The target is a HEAT repeat domain-containing protein from Rikenellaceae.

Target sequence: MGTVKDTIHTTELDTAYLRGRQLLEKRKYAQALYVLHDYRDRNTAIALLSLGQDREALRILEALPATATSEYLRAIACSRLGRKAEGRRHFLEACRRDERMEYRAALDPEIDELLKN

Starting antibody Fv, numbered sequentially along each chain: VH: QVQLVQSGAEVKETGESLNISCKVSGNSSTNNSISWVRQMPGNGLEWMGRINPDTSITNYRPSFQGHVTISADKSTSTAYLQWRSLKASDTAMYYCARINPIFINPWIITLILDIWGQGTMVTVSS VL: EIVMTQSPLTLPVTPGAPASISCRSSQSLEESKGINFLDWYLQKPGQSPQLLIYLASKRASGVPDRFSGSGSGTDFTLKISRVEAEDVGVYYCMQNLKGRDFGQGTRLEIK

In silico complex, binder last:
Amino acid sequence: MGTVKDTIHTTELDTAYLRGRQLLEKRKYAQALYVLHDYRDRNTAIALLSLGQDREALRILEALPATATSEYLRAIACSRLGRKAEGRRHFLEACRRDERMEYRAALDPEIDELLKN
Amino acid sequence: QVQLVQSGAEVKETGESLNISCKVSGNSSTNNSISWVRQMPGNGLEWMGRINPDTSITNYRPSFQGHVTISADKSTSTAYLQWRSLKASDTAMYYCARINPIFINPWIITLILDIWGQGTMVTVSS
Amino acid sequence: EIVMTQSPLTLPVTPGAPASISCRSSQSLEESKGINFLDWYLQKPGQSPQLLIYLASKRASGVPDRFSGSGSGTDFTLKISRVEAEDVGVYYCMQNLKGRDFGQGTRLEIK
């Protein structure tokens, strides 16, 4: 049988990674982070943000390739850390990359906070 | 019922500016985003870009970025498509279309073009 | 930019017969399990486009049930179970995953 080590390099075949994602879907963030912490990807950052570890989440997000999702999550982290100008830039970039992010903003008060003066 | 009413046909010469409009009527409580779609003579449809009239956030197809300007006036519920200097290749039918969000779940949405304007024919002679 | 390829480009059909239009994308339009960002539009002669199908298989409001959509990934099909005279026009698929790209259109004609 393949080991978890053999599948760690591809998220599609990695059963531990899939379990971590399932834990996120069930909102079991502490358990999800325990599984996901070494992957240091978007899902690790989501777990960290959900547990209020915003600075560490931002460090991970800053190392990831820029995507609409990563820019959106950076906006969330920046908002919580009081970095409004930076957060607003990331939100606008997320929307430029994917207009659907505009509609996610209605679900996240952190984004509403960035749009206030 | 919501309707999109576009400004009338335009006959222009190269180098002229142009501003065509798309007015949303029907007393909607929401300010939906508006797309613009080009149809060159004898050709298919080509999405150009969109604007959210409440936030002024725009998205352009890269090939149209810098060549047209999409804007809106939320006080009149009107979106605009603007050229600073028309080219003969701008001869086309231009449609506006309402973007309507449909949520599958909180994380996944699709943005359909559910209501279309009647079109504005733009003819540019050299 | 995702290239959308339709076939056939012209589809003559006998009234009452079924019709089938193919649309292929250069990239998968499936973002989540079973969710495919592919829409179908009809432009009747002299009219604006109208939405027929969204998310590959869901009929828009007011669209008759003789229209159906299917497919996933990169291959999609629009079917008309019994073509009527009012169905004449150009059918476009459009990807709705990364921006918006229309297919080149399929002209449905009565023969």
């Amino acid at each position: 049988m393949g080991t978890v080590k053999d599948t760690i390099h591809t998220t599609e075949l990695d059963t531990a990674y899939l379990r971590g994602r399932q834990l996120l879907e069930k909102r079991k963030y502490a358990q999800a982070l325990y599984v996901l912490h070494d992957y240091r990807d978007r899902n690790t950052a989501i777990a960290l943000l959900s547990l209020g570890q915003d600075r560490e989440a931002l460090r991970i997000l800053e190392a990831l390739p820029a995507t609409a999702t990563s820019e959106y999550l950076r906006a969330i982290a920046c908002s919580r850390l009081g970095r409004k100008a930076e957060g607003r830039r990331h939100f606008l970039e997320a929307c430029r990359r994917d207009e659907r992010m505009e509609y996610r903003a209605a679900l996240d008060p952190e984004i509403d906070e960035l749009l206030k003066n | 019922q919501v309707q999109l009413v576009q400004s009338g046909a335009e006959v222009k010469e190269t180098g002229e500016s142009l501003n065509i409009s798309c007015k949303v009527s029907g007393n909607s409580s929401t300010n939906n985003s508006i797309s613009w779609v080009r149809q060159m003579p004898g050709n298919g449809l080509e999405w150009m870009g969109r604007i959210n009239p409440d936030t002024s956030i725009t998205n352009y197809r890269p090939s149209f970025q810098g060549h047209v300007t999409i804007s809106a006036d939320k006080s009149t519920s009107t979106a605009y498509l603007q050229w600073r200097s028309l080219k003969a290749s701008d001869t086309a039918m231009y449609y506006c279309a309402r973007i309507n969000p449909i949520f599958i779940n909180p994380w996944i949405i699709t943005l359909i073009l559910d209501i279309w304007g009647q079109g504005t024919m733009v003819t540019v002679s050299s | 930019e995702i290239v959308m390829t339709q076939s056939p480009l012209t589809l003559p059909v006998t009234p009452g017969a079924p019709a089938s239009i193919s649309c292929r994308s250069s990239q998968s339009l499936e973002e989540s399990k079973g969710i495919n960002f592919l829409d179908w539009y009809l432009q009747k002669p002299g009219q604006s486009p109208q939405l027929l199908i969204y998310l590959a298989s869901k009929r828009a409001s007011g669209v008759p049930d003789r229209f159906s959509g299917s497919g996933s990934g990169t291959d999609f099909t629009l079917k008309i179970s019994r073509v009527e005279a009012e169905d004449v026009g150009v059918y476009y698929c459009m990807q709705n995953l990364k921006g918006r790209d229309f297919g080149q259109g399929t002209r449905l004609e009565i023969k």

All structures and binding effects described here are predicted by computation, and none has been measured.

The first mutant combines VL F37S and VL L97Y. Phe37 in CDR-L1 and Leu97 in CDR-L3 each only graze target Arg100. The predicted effect is neutral, so the starting sequence remains the working design. VL Ser37 has no lasting contact, while VL Tyr97 forms a backbone hydrogen bond to target Arg100. Some VH contacts appear and another is lost, so the interface seems to be rearranged without net benefit.

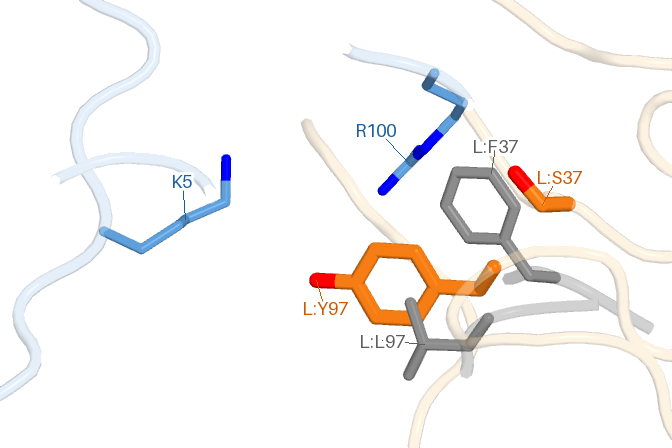
VL L97Y and F37S with target Lys5 and Arg100, showing old side chains in gray, new ones in orange and target residues in blue. The close-ups each come from a single predicted structure, whose polar contacts are dashed; a bond that most other predictions lack is treated as absent in the text.

Next come VH F103Y and I109L, both in CDR-H3. VH Phe103 brushes target Tyr103, and VH Ile109 rests against target Arg100 and Tyr103. This mutant ranks level with the working design and is not kept. The new tyrosine hydrogen-bonds to the backbone of target Tyr103 and packs against that residue and Leu107, while the leucine keeps the isoleucine's partners. The contacts do not explain why the added interactions bring no gain.

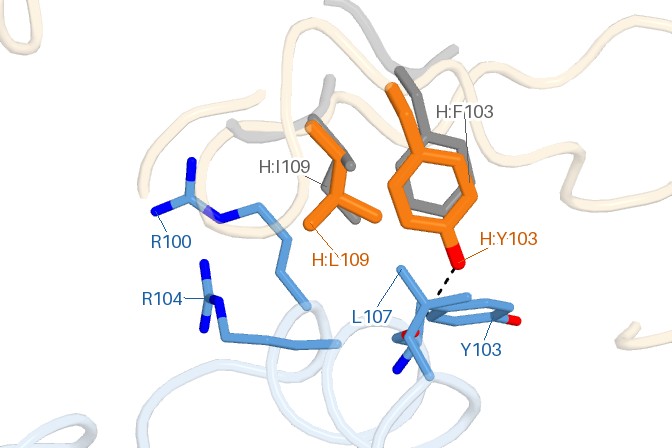
VH I109L and F103Y with target Arg100, Tyr103, Arg104 and Leu107.

VH N52E and L111H alter two loops at once. Asn52 in CDR-H2 touches and hydrogen-bonds to target Glu102, and Leu111 in CDR-H3 lies against target Glu99, Arg100 and Tyr103. By the model, the mutant is far less likely to bind, and it is dropped. No reliable bound arrangement emerges, so there are no new contacts to read. A glutamate facing target Glu102 would plausibly be repelled, and histidine may replace leucine's nonpolar surface poorly, but the two effects cannot be separated.

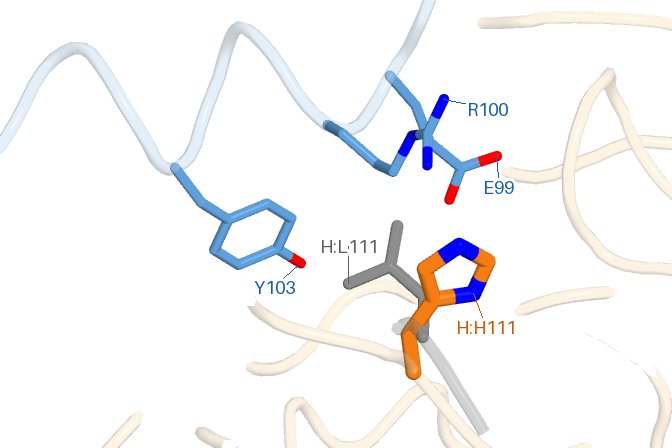
VH L111H laid onto the working design's pose, with target Glu99, Arg100 and Tyr103.

VH S33G in CDR-H1 is paired with VL S32Y in CDR-L1. The VH serine lightly touches target Glu102 and Tyr103, and the VL serine has no consistent partner. The pair is expected to help, and both mutations enter the working design. VH Gly33 makes a backbone hydrogen bond to target Tyr103, while VL Tyr32 still has no stable contact. VH Arg50 gains a salt bridge to target Glu99, and CDR-H3 adds packing against target Arg104 and Leu107, although VH Asn59 loses its hydrogen bonds to the target backbone. Removing the VH side chain may let the loops settle closer, but a contribution from VL cannot be excluded.

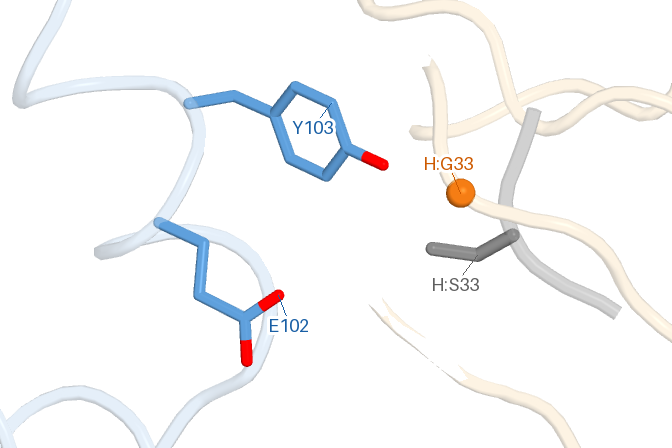
VH S33G with target Glu102 and Tyr103.

In CDR-H3, VH P101F and W107M replace a proline that contacts target Tyr103 and a tryptophan that leans on target Arg104. The mutant ranks lower and is set aside. VH Phe101 still meets target Tyr103, whereas VH Met107 makes a backbone hydrogen bond to target Arg104 in place of the packing. Losing a broad aromatic face beside an arginine is one likely cost, and losing proline's restraint on the loop is another.

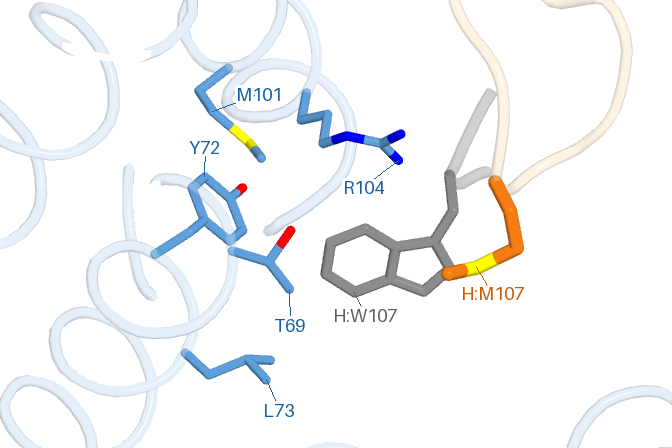
VH W107M with target Thr69, Tyr72, Leu73, Met101 and Arg104.

Two arginines become tyrosines in VH R50Y and VL R100Y. VH Arg50 in CDR-H2 forms salt bridges with target Glu99 and Glu102, and VL Arg100 in CDR-L3 also pairs with target Glu99. The predicted effect is strongly negative, and both arginines stay. The binder shifts on the target, with VH Tyr50 merely packing against target Glu99 and VL Tyr100 finding no steady partner. This acidic patch probably needs positive charge opposite it, though the share due to each arginine is unknown.

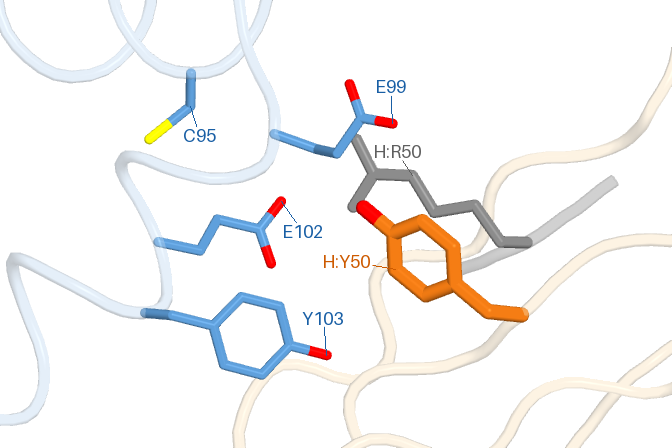
VH R50Y with target Cys95, Glu99, Glu102 and Tyr103.

VH R50N and N52F change the same CDR-H2 arginine together with the asparagine that hydrogen-bonds to target Glu102. These mutations are expected to hurt badly and are discarded. The model cannot place the binder with confidence. Asparagine is shorter than arginine and uncharged, and a phenylalanine side chain cannot donate a conventional hydrogen bond, so target Glu102 presumably loses both of these polar partners.

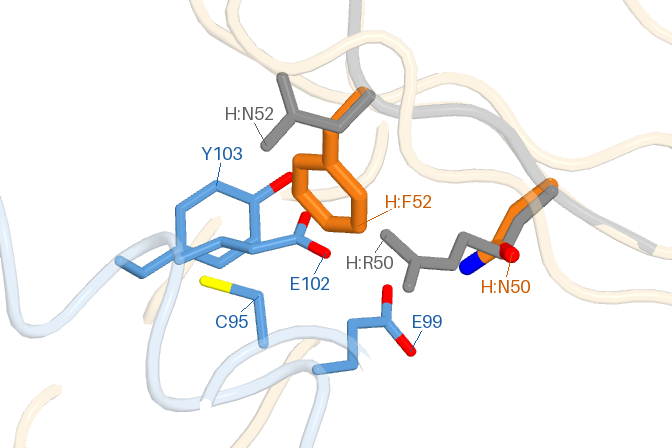
VH R50N and N52F laid onto the working design's pose, with target Cys95, Glu99, Glu102 and Tyr103.

VH W107A, made alone, trims the tryptophan beside target Arg104 to a methyl group. The model finds this mutant less likely to bind, so the tryptophan is retained. Like methionine before it, alanine makes only a backbone hydrogen bond to target Arg104. Because this mutation stands alone, it supports the inference that the large ring supplies packing that a backbone bond cannot replace.

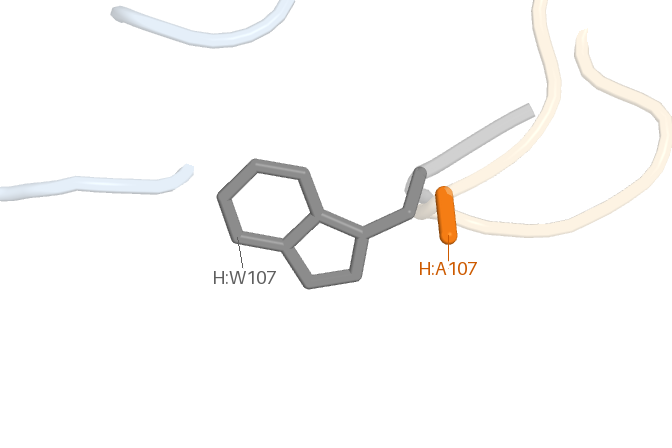
VH W107A, with the previous binder laid onto the new pose and no target residue near enough to draw.

VH G33R puts a long, charged side chain on the CDR-H1 residue whose backbone bonds to target Tyr103. It ranks below the working design, which keeps its glycine. The arginine makes a salt bridge to target Glu102, and it both packs against and hydrogen-bonds to target Tyr103. However, the bridge from VH Arg50 to target Glu99 disappears, along with the CDR-H3 packing gained when glycine was introduced. Bulk here seems to win local contacts at the expense of the surrounding fit.

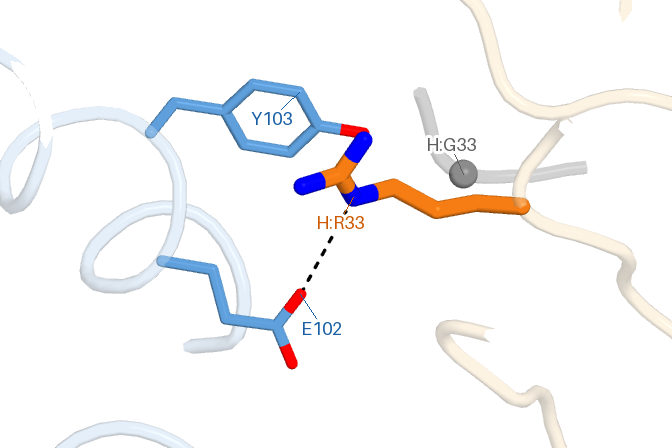
VH G33R with target Glu102 and Tyr103.

VH I109A is combined with VL E31Y. VH Ile109 now packs against target Arg104, and Glu31 in CDR-L1 forms a salt bridge with target Arg100. Predicted binding is essentially unchanged, and neither mutation is adopted. The alanine only skims target Arg100, as the tyrosine does target Asp98 and Arg100. Meanwhile, VL Phe37 packs against that arginine, and VL Asn96 and Leu97 form backbone hydrogen bonds to it, which may make up for the lost interactions.

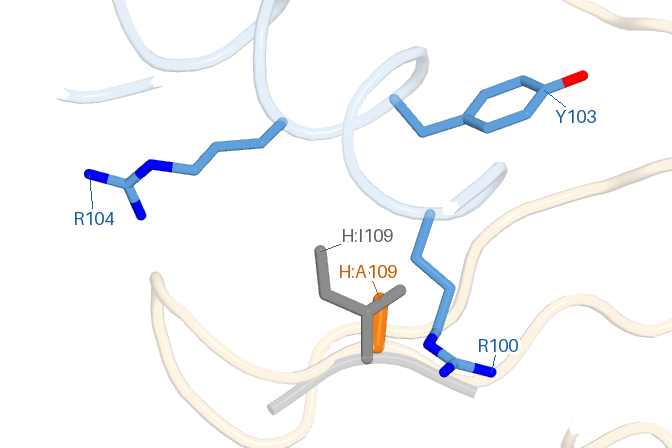
VH I109A with target Arg100, Tyr103 and Arg104.

VH G33Y and VL E31R revisit the glycine bonded to target Tyr103 and the glutamate paired with target Arg100. Their predicted effect is negative, leaving the working design as it is. VH Tyr33 lies against target Glu102 and Tyr103, while VH Asn52 loses its packing on that glutamate. VL Arg31 holds no lasting contact. Crowding at VH 33 would agree with the arginine result there, though placing a positive VL residue near target Arg100 could also contribute.

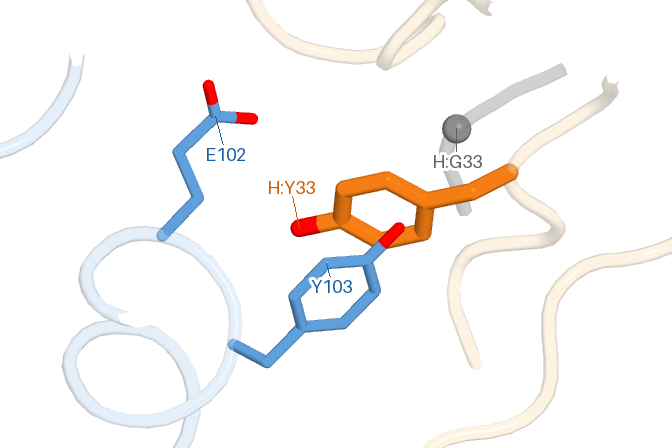
VH G33Y with target Glu102 and Tyr103.

VH L111R introduces a charge where the CDR-H3 leucine sits among target Glu99, Arg100 and Tyr103. The mutation is expected to hurt and is not carried forward. The new arginine forms a salt bridge with target Glu99, but VH Arg50 loses its own bridge to that residue. It also lies close to the positive charge of target Arg100. The likely result is one salt bridge exchanged for another, with repulsion added.

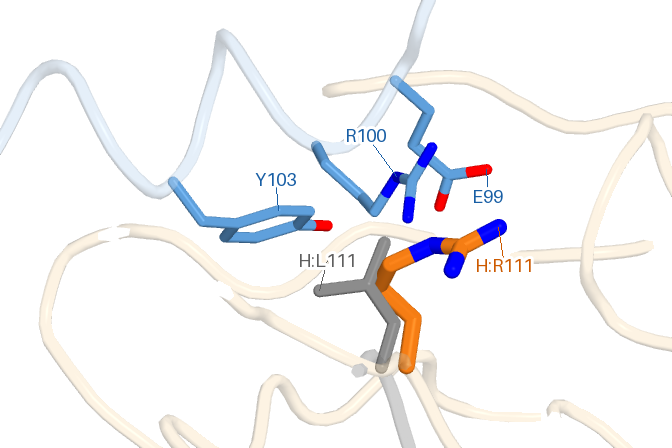
VH L111R with target Glu99, Arg100 and Tyr103.

VH I108L and I109L change the branching of two CDR-H3 neighbours. VH Ile108 has no regular target contact, and VH Ile109 touches target Arg104. The mutant ranks higher and becomes the working design. VH Leu108 just reaches target Arg100, and VH Leu109 packs against it. Elsewhere, VH Thr55, Ile57 and Phe103 gain packing against target Phe91, Glu102 and Arg104, respectively, suggesting a better overall seating. I109L was part of a neutral pair earlier, so the gain may depend on I108L or on the surrounding sequence.

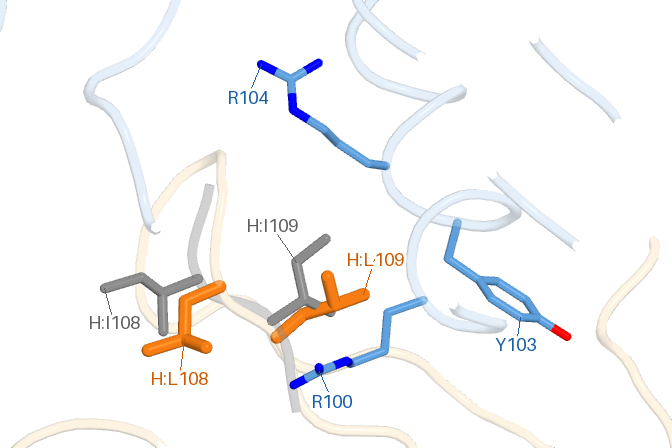
VH I109L and I108L with target Arg100, Tyr103 and Arg104.

In CDR-H2, VH I57K replaces an isoleucine lying against target Cys95 and Glu102. Binding becomes much less likely by the model, so the isoleucine stays. The lysine still touches target Glu102 but forms no salt bridge, and the contact with target Cys95 is gone. The binder shifts, and VH Asn52, Thr55 and Trp107 each lose a packing contact. Despite the nearby acid, this site appears to need a compact nonpolar side chain.

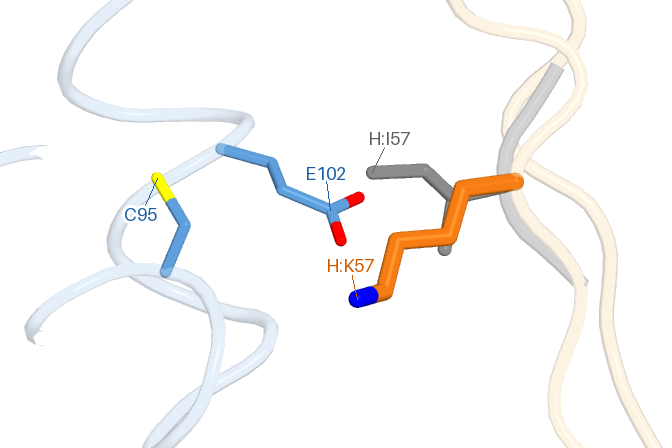
VH I57K, with the previous binder laid onto the new pose, beside target Cys95 and Glu102.

VH G33Y returns, this time with VH F103T. The glycine bonds through its backbone to target Tyr103, and the CDR-H3 phenylalanine covers target Arg104 and Leu107. This mutant ranks far lower and is rejected. VH Tyr33 packs against target Tyr103, VH Thr103 has no persistent contact, and the binder moves, shedding CDR-H2 packing against target Phe91, Cys95 and Glu99. Added bulk in CDR-H1 and a missing ring in CDR-H3 may both contribute.

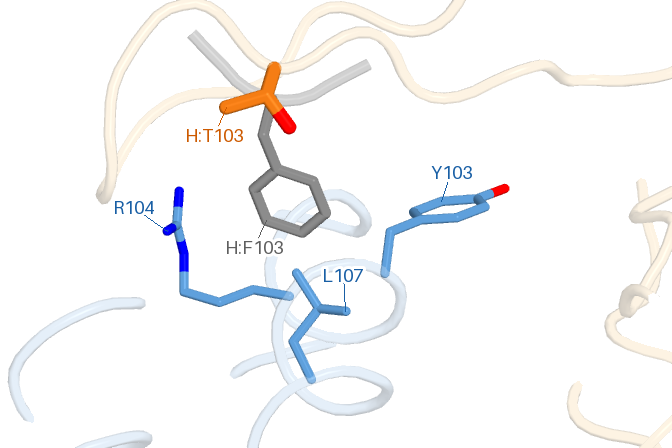
VH F103T with target Tyr103, Arg104 and Leu107.

VH D54K reverses the charge of a CDR-H2 aspartate that has no steady contact with the target. The predicted effect is positive, and the lysine joins the working design. It forms a salt bridge with target Asp112, probably turning an unfavorable pairing of acids into an attraction. In CDR-H1, Gly33 gives up its hydrogen bond, while Asn31 bonds to the backbone of target Tyr103 and packs against target Tyr103 and Ala106.

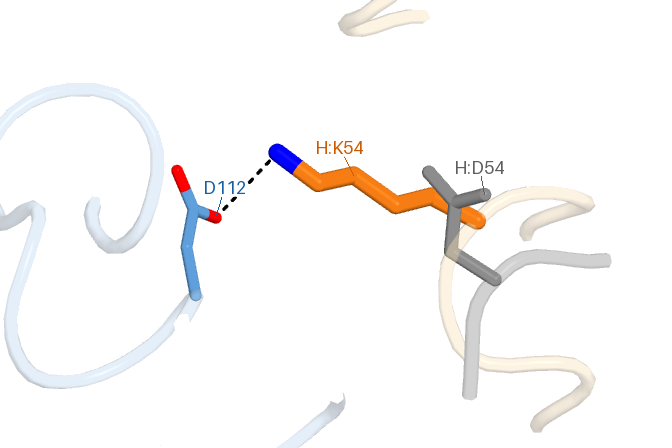
VH D54K with target Asp112.

The best design overall carries VH S33G, D54K, I108L and I109L, together with VL S32Y. It ranks far above the start in predicted binding, and its interface is modelled with confidence.

Final sequence: VH: QVQLVQSGAEVKETGESLNISCKVSGNSSTNNGISWVRQMPGNGLEWMGRINPKTSITNYRPSFQGHVTISADKSTSTAYLQWRSLKASDTAMYYCARINPIFINPWLLTLILDIWGQGTMVTVSS VL: EIVMTQSPLTLPVTPGAPASISCRSSQSLEEYKGINFLDWYLQKPGQSPQLLIYLASKRASGVPDRFSGSGSGTDFTLKISRVEAEDVGVYYCMQNLKGRDFGQGTRLEIK

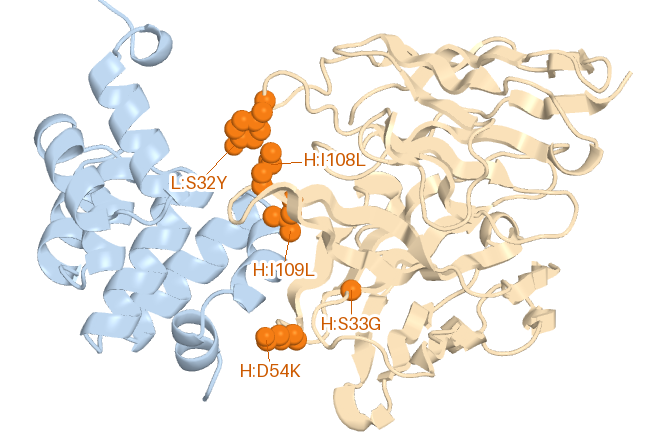
The whole final complex, with the target in pale blue, the binder in pale orange and side chains that differ from the start as orange spheres.

Against this target, the predictions favor positive charges placed precisely opposite its acids: VH Arg50 at target Glu99 and Glu102, VL Arg100 at target Glu99, and VH Lys54 at target Asp112. Neutral hydrogen-bonding side chains, VH Asn52 and Thr55, further surround target Glu102. The bridge from VL Glu31 to target Arg100 appears more replaceable.

They also favor nonpolar packing around these charges. Aliphatic side chains suit VH 57, against target Leu92 and Cys95, and VH 109 and 111, against target Arg100 and Tyr103, with VH 109 appearing tolerant of change. VH Asn31, Ile99 and Pro101 help enclose that target tyrosine. Large aromatics suit VH 103, over target Arg104 and Leu107, and VH 107, where tryptophan spans target Ile46, Thr69, Tyr72, Leu73 and Arg104.

Finally, the predictions favor keeping VH 33 very small, leaving the partners of target Glu99 and Glu102 intact, and preserving the rings at VH 103 and 107. They argue against positive charge at VH 57 or 111, even with a target acid nearby, since a new charge there appears to disturb more than it adds.